The target is a carbon-nitrogen hydrolase, or possibly one domain of it. Its binding site is a patch of loops and helices in which tyrosines lie among acidic and basic side chains.

Target sequence: MRVALIPMQVEDGNFGANWREFKRRFNEALEHRPDFIVFPEYCLTGFREWDFSGAELYDEITARVSELARKNNVYVVFGLLEPYKNCVYNSALLIGRNGEVLLKHRKFQEPYKFCTGNTVRTARTEFGKVAIIICGDLYNRRIAKWVRRKRPDFLFVPMEYSPEYGEPNEEDIAAMSERVGLLGVKTFIVNSFPPGGAWVFDGDGTLIGESRGEELLLWEGQP

The starting design is an 87-residue minibinder: DKEIIRDLYDSLKFQFDLAMKKIARMEDIEKAKKLAEFVKKKQKEMLEWYREEAKTEEDKKRIDEIFKVLEEEYQKALEIIKEKEGQ

The predicted pose of the binder on its target:
Amino acid sequence: MRVALIPMQVEDGNFGANWREFKRRFNEALEHRPDFIVFPEYCLTGFREWDFSGAELYDEITARVSELARKNNVYVVFGLLEPYKNCVYNSALLIGRNGEVLLKHRKFQEPYKFCTGNTVRTARTEFGKVAIIICGDLYNRRIAKWVRRKRPDFLFVPMEYSPEYGEPNEEDIAAMSERVGLLGVKTFIVNSFPPGGAWVFDGDGTLIGESRGEELLLWEGQP
Amino acid sequence: DKEIIRDLYDSLKFQFDLAMKKIARMEDIEKAKKLAEFVKKKQKEMLEWYREEAKTEEDKKRIDEIFKVLEEEYQKALEIIKEKEGQ
Repeated sequence: MRVALIPMQVEDGNFGANWREFKRRFNEALEHRPDFIVFPEYCLTGFREWDFSGAELYDEITARVSELARKNNVYVVFGLLEPYKNCVYNSALLIGRNGEVLLKHRKFQEPYKFCTGNTVRTARTEFGKVAIIICGDLYNRRIAKWVRRKRPDFLFVPMEYSPEYGEPNEEDIAAMSERVGLLGVKTFIVNSFPPGGAWVFDGDGTLIGESRGEELLLWEGQP
Repeated sequence: DKEIIRDLYDSLKFQFDLAMKKIARMEDIEKAKKLAEFVKKKQKEMLEWYREEAKTEEDKKRIDEIFKVLEEEYQKALEIIKEKEGQ
């Protein structure tokens, strides 16, 4: 299994620029012949100052990313704003090799005006059972219960880490390591730039892959 | 809702505890002050939002208790920064 984690640059409120950057980084990842290309939390719209207008792009974004996945026979994981009834969710999708939506996760750990998710779903792939959680969900106790009950073989975590915290450092890595070890699942984490970064942890919380800034992280191995 | 408010507290507490660890290791006092102030501001904005949207007085009281606890944590951060300034 080959996983490309893309700590892409995200410009809040600028779908046009983000789409160009998404495509550029997608094509960069294809040079490595990946099975999965993984992008950050709400990476095509960003999110700032309670501006939920990016949720109106949900169908267009999903269609565009589905077409990229289908044309190139790859799985894609990415975050986006999801409108549903009178709510907006902070969501992430797994797009299959045929462009189908295989999995949707709605963030639990969202302290803003978002509606919150209430379940962790899984999808089966040729590499095993996969789940998605988003950013702060990694530290949520209800998420931990769901993940342990569902027993995915591996976990993707799209993230947006506020630049005001500075670059992720040893304290951030130690916190992620501890939480992954409690989940007991191999975990792939990707953060939007700035400040970027990507990490791969074994199920015991051991860091087995890392990149900094915008650098693509390629990981190859068994789930 | 009680579960939503608990999740809010857990998130805010975690973010603050991580910031405290970073502050304790920072050599740059001004960056440490800015990080402490940023975290406090962020938490205040979120708690005020949830308080305005709360539909029961019980939930408002729970949010006010979270405000108090996090203010106490902020004062601890200021003490750590003052000790660094005195070294």

All structures and binding effects described here are computed estimates that await experimental confirmation.

The binder's first helix runs from target Arg141 and Arg142, past Tyr139, to an acidic cluster of Glu170, Glu171 and Asp172. Its second helix covers two target loops, one carrying Glu164 and Tyr165, the other spanning Gln109 to Lys113. Residues numbered above 100 always belong to the target. Each variant is built from and compared with the best design so far, called the reference, which is initially the starting design.

The K22E variant is predicted to bind far more weakly. Binder Lys22, in the first helix, forms a salt bridge with target Asp172, packs against Glu171, and hydrogen-bonds to Tyr161 and the Tyr165 backbone. Glutamate cannot donate those bonds and brings negative charge into an acidic region, which probably explains why no reliable binding pose emerges.

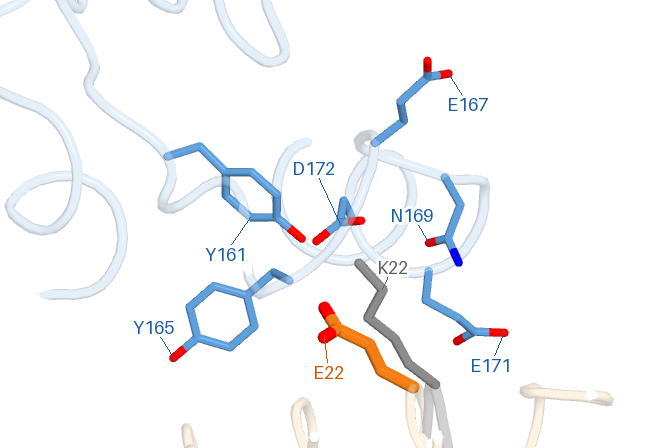
K22E laid onto the reference pose, with the old side chain gray, the new one orange, and target residues including Tyr161, Glu171 and Asp172 blue. In every panel, a dashed line is a polar contact in that particular model; only those that persist from model to model count as bonds in the text.

With E3M, D7N, L18F and K22R together, the binder's modelled hold is weaker. Binder Asp7 loses the charge that pairs it with target Arg142, while larger side chains replace Leu18 and Lys22 beside Glu171 and Asp172. Glu3 only grazes Arg142. Lost attraction or crowding could be responsible, but the new pose is too uncertain to tell.

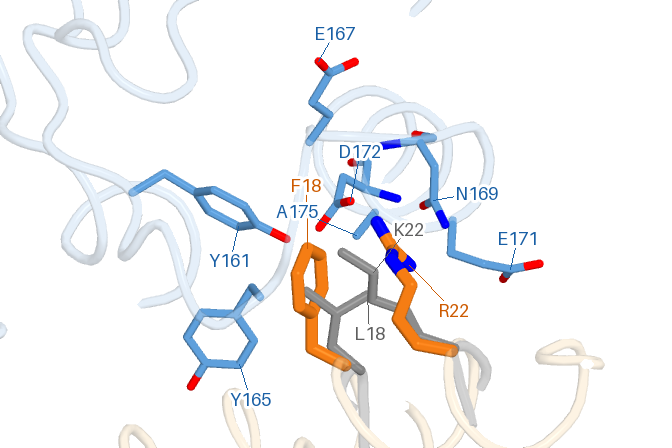
K22R and L18F laid onto the reference pose, near target Tyr161, Glu171 and Asp172.

Combining E3D, L8N, K21Y and F38H amounts to a large predicted setback. In the reference, binder Lys21 rests on target Glu171 and Phe38 covers Ser162, Glu164 and Tyr165, whereas Glu3 and Leu8 make little or no contact. Removing a positive charge near the acidic cluster may hurt, although no dependable pose is available to test that reading.

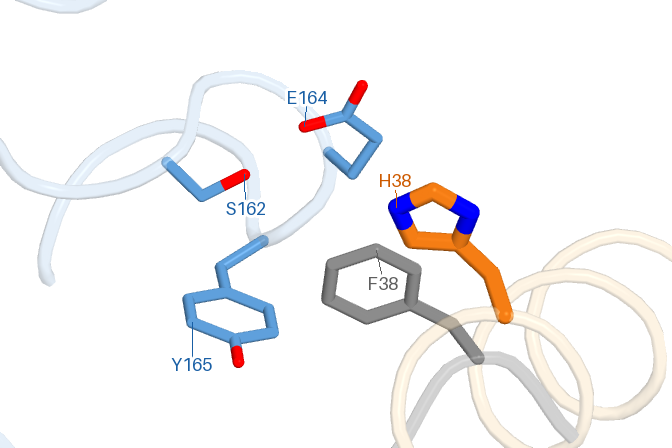
F38H beside target Ser162, Glu164 and Tyr165.

Modelled with the target, the variant carrying L8Y, Q15W, R25H and L35K seems a much weaker binder. Histidine, being mostly neutral, is unlikely to keep the salt bridges from binder Arg25 to target Glu170 and Glu171, and lysine puts a charge where Leu35 meets Tyr165. The other swaps add bulk at positions with little target contact. The binder cannot be placed confidently, so the blame remains shared.

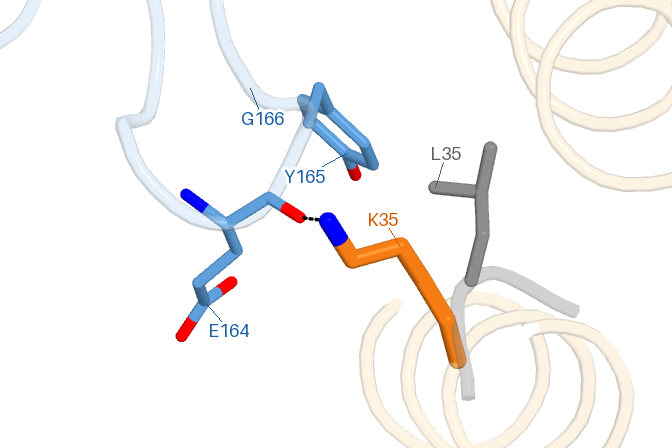
L35K near target Glu164, Tyr165 and Gly166.

For F14Y, the computed change in binding is negligible. Binder Phe14 lies against target Tyr139 and Ala175, and tyrosine preserves both contacts while adding a hydrogen bond to Tyr139. That bond may merely repay the cost of taking the hydroxyl out of water. The swap is not kept.

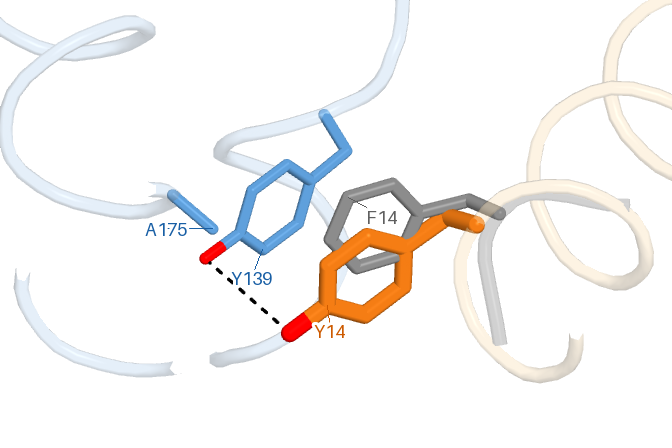
F14Y with target Tyr139 and Ala175.

Predicted binding is impaired by F14W, F38L, V39I and M46V. These swaps enlarge the ring facing target Tyr139 and reshape the second helix's contacts with Tyr165 and Tyr112. All remain hydrophobic, yet no convincing pose results, suggesting that shape matters as well as nonpolar character.

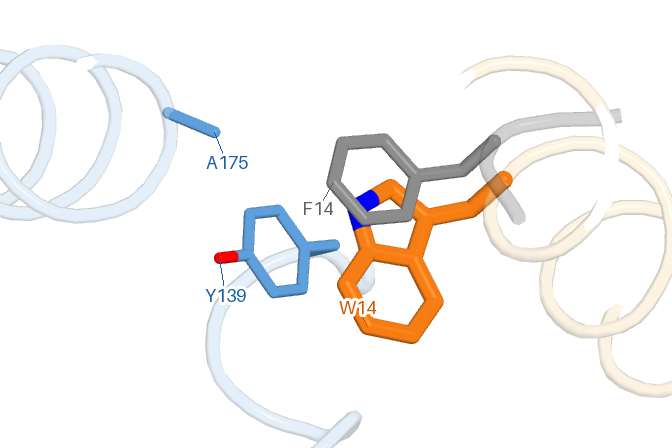
F14W with target Tyr139 and Ala175.

In the Y50P variant, the binder's expected hold is about the same. Binder Tyr50 touches target Pro111; proline meets Tyr112 instead, and Met46 loses its own contact with that ring. Although proline usually disrupts helices, this position seems tolerant. The reference retains tyrosine.

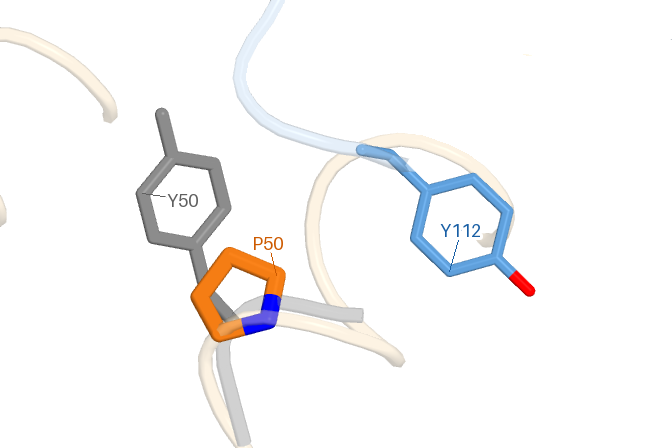
Y50P near target Tyr112, with the old binder laid onto the new pose.

Together, S11M, Q15D, F38Y and K42Q come out as neutral in the prediction. Binder Met11 reaches target Pro111 as well as Gln109, Asp15 makes a backbone hydrogen bond with Tyr165, and Tyr38 adds a hydrogen bond to Ser162. Leu18 and Lys22 also gain contacts, but Val39 leaves Tyr165 and Gln42 has no steady partner. Gains and losses may cancel, and the swaps are not carried forward.

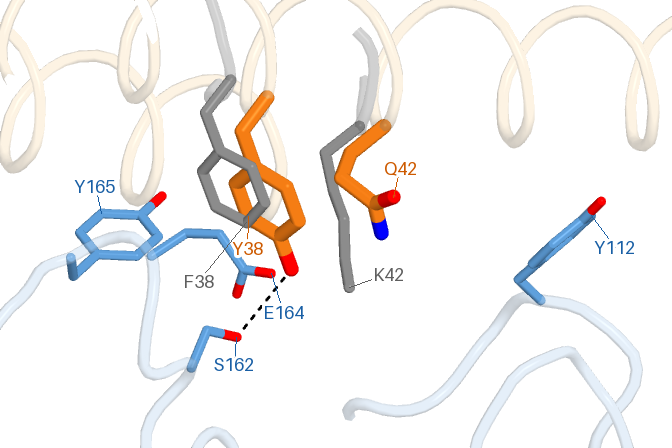
F38Y and K42Q among target Tyr112, Ser162, Glu164 and Tyr165.

The variant with L18N, K22Q, R25K and L35V appears, as modelled, to be a far weaker binder. It has no well-defined pose. Glutamine removes the charge that binder Lys22 offers target Asp172, a likely cost given K22E. Altered packing at positions 18 and 35, against Glu171 and Tyr165 respectively, may contribute, as may the shorter reach of Lys25.

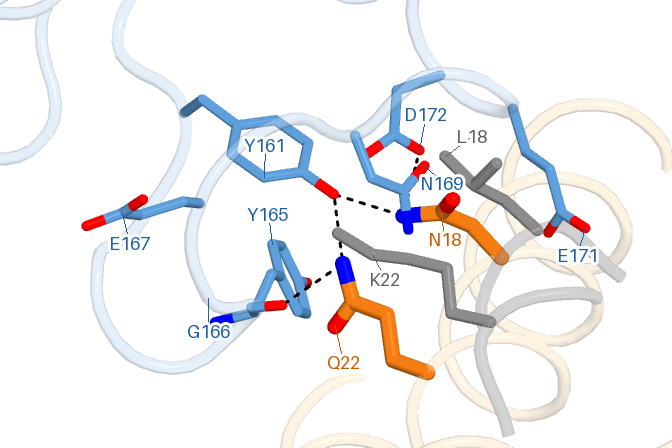
K22Q and L18N near target Tyr161, Tyr165, Glu171 and Asp172.

S11Q produces essentially no change in computed binding. Glutamine sits against target Gln109 just as binder Ser11 does, while Lys22 gains contact with Tyr165 and Met46 loses it with Tyr112. The longer side chain finds no new partner, and serine stays.

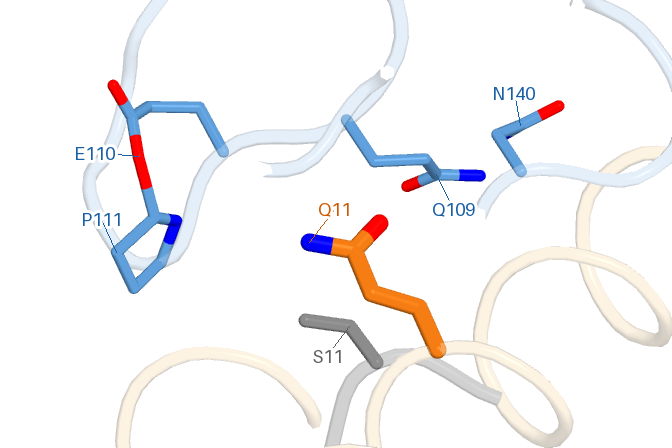
S11Q among target Gln109, Glu110, Pro111 and Asn140.

Binding is expected to suffer with R6Q, F14R, L35A and W49F. Replacing binder Arg6 should relieve repulsion from target Arg141, but Arg14 gives up a ring against Tyr139, and the smaller Ala35 and Phe49 offer less surface to Tyr165 and Tyr112. Packing losses plausibly dominate, though the new contacts cannot be established.

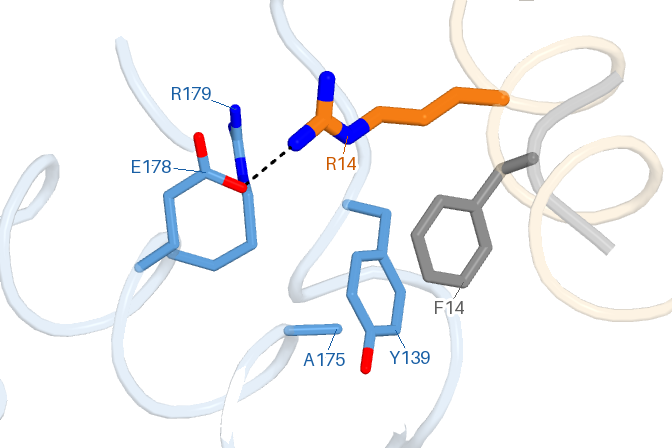
F14R near target Tyr139, Ala175, Glu178 and Arg179.

With E3D, S11D, L35E and M46K, the predicted hold is much weaker. Charges replace three neutral binder residues: Ser11 against target Gln109, Leu35 against Tyr165 and Met46 against Tyr112. The new carboxylates at positions 11 and 35 may be repelled by Glu110 and Glu164, but the pose is unresolved and no single swap can be blamed.

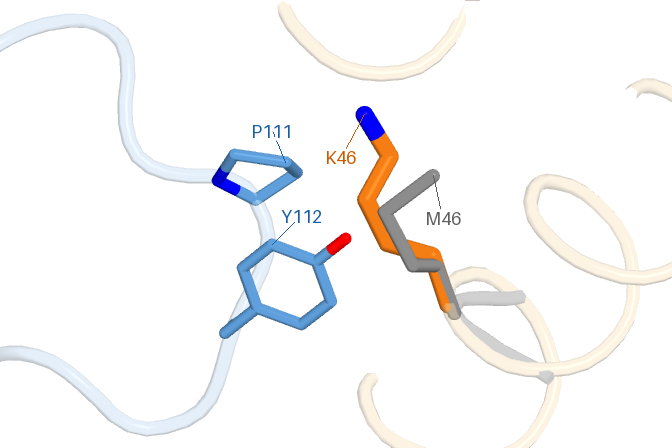
M46K laid onto the reference pose, beside target Pro111 and Tyr112.

F38N is a predicted improvement and becomes the reference. Binder Phe38 spreads across target Ser162, Glu164 and Tyr165, whereas asparagine concentrates on Glu164 and hydrogen-bonds to its backbone. Elsewhere, Gln15 settles against Tyr165, Arg6 meets Arg141 and Lys22 bonds to the Glu167 backbone, while Ser11 leaves Gln109 and Met46 leaves Tyr112. A small amide may let the binder seat better against the loop.

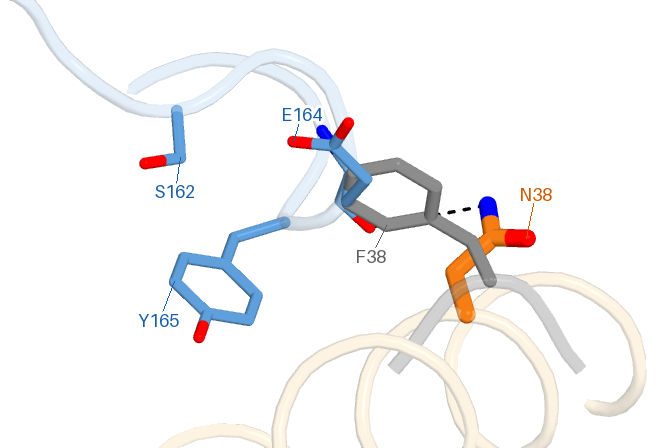
F38N beside target Ser162, Glu164 and Tyr165.

In the modelled complex, E3D, R6L, N38F and M46V yield a seemingly much weaker binder. Restoring Phe38 removes the hydrogen bond to target Glu164; Gln15 also loses Tyr165, and Lys22 loses Glu167 and Glu171. Leu6 and Val46 still touch Arg141 and Pro111, but the shorter Asp3 hardly reaches Arg142. Undoing F38N probably accounts for part of the decline.

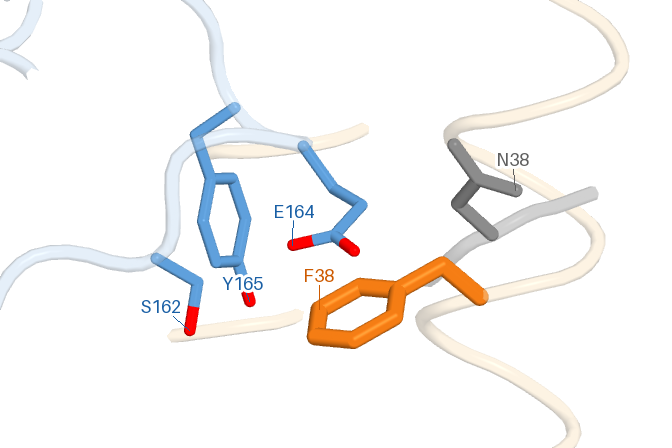
N38F beside target Ser162, Glu164 and Tyr165.

For R25E, computed binding decreases. The salt bridge from binder Arg25 to target Glu171 gives way to two neighbouring negative charges. The pose shifts, and Phe14, Gln15 and Leu18 lose packing contacts. Glu25 hydrogen-bonds to Asn169 and Lys21 gains salt bridges to Glu171 and Asp172, but these apparently do not compensate, so the F38N design remains the reference.

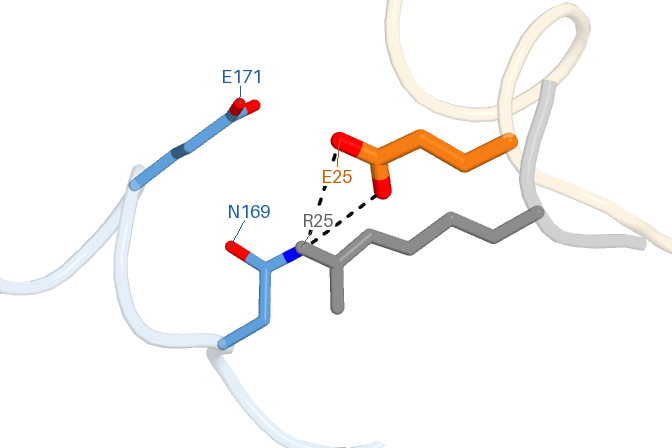
R25E near target Asn169 and Glu171, with the old binder laid onto the new pose.

Predicted binding is greatly improved by A19L, R25K, M46K and W49Y, and all four are kept. Where binder Met46 touches target Pro111, lysine lies along Glu110 and Tyr112 and forms a salt bridge with Glu110. Tyr49 retains the tryptophan's contact with Lys113 and adds Tyr112, which Tyr50 also reaches. Lys25 preserves the bridge to Glu171, and Leu19 has no steady target contact. Lys22 loses its bond to the Tyr165 backbone, and Lys42 leaves Tyr112. Better engagement of the Glu110 loop is a plausible cause, but no swap is isolated, and both M46K and R25K also occur in variants predicted to bind far more weakly.

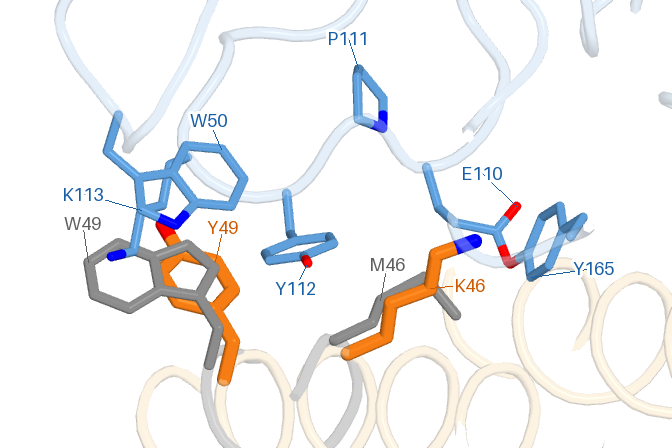
W49Y and M46K near target Glu110, Pro111, Tyr112 and Lys113.

This variant is the best design overall. It carries A19L, R25K, F38N, M46K and W49Y, has a confidently modelled interface, and is predicted to bind far better than the starting design.

Final sequence: DKEIIRDLYDSLKFQFDLLMKKIAKMEDIEKAKKLAENVKKKQKEKLEYYREEAKTEEDKKRIDEIFKVLEEEYQKALEIIKEKEGQ

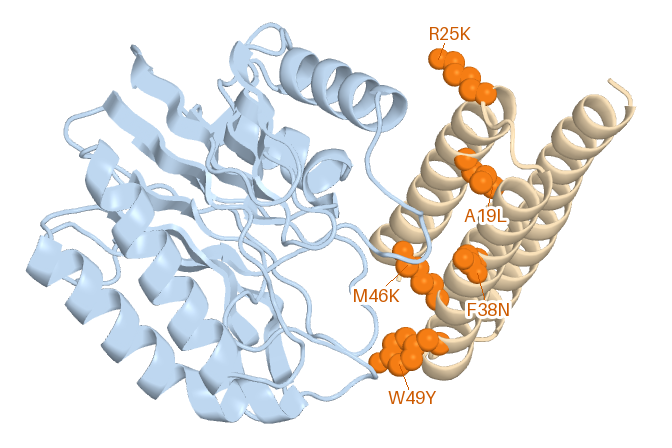
The whole final complex, with the target pale blue, the binder pale orange and side chains that differ from the start as orange spheres.

Against this target, the predictions favor positive charge on the first helix facing Glu171 and Asp172. Binder Lys22 is central, combining a salt bridge with hydrogen bonds, and position 25 suits arginine or lysine. Along the same helix, the best design keeps Leu18 for packing and pairs Asp7 and Asp10 with target Arg142 and Arg141. Position 14 accepts phenylalanine or tyrosine against Tyr139.

On the second helix, the predictions favor a small polar asparagine at position 38 beside target Glu164, with hydrophobic Leu35 and Val39 retained against Tyr165. Lys46 and Tyr49 appear to suit Glu110 and Tyr112, although their support comes only from a combined variant. The clearest things to avoid are acidic side chains at binder positions 22 and 25. Replacing Leu18 or Leu35, or putting tryptophan or arginine at position 14, is also suspect, on the weaker evidence of swaps made in groups.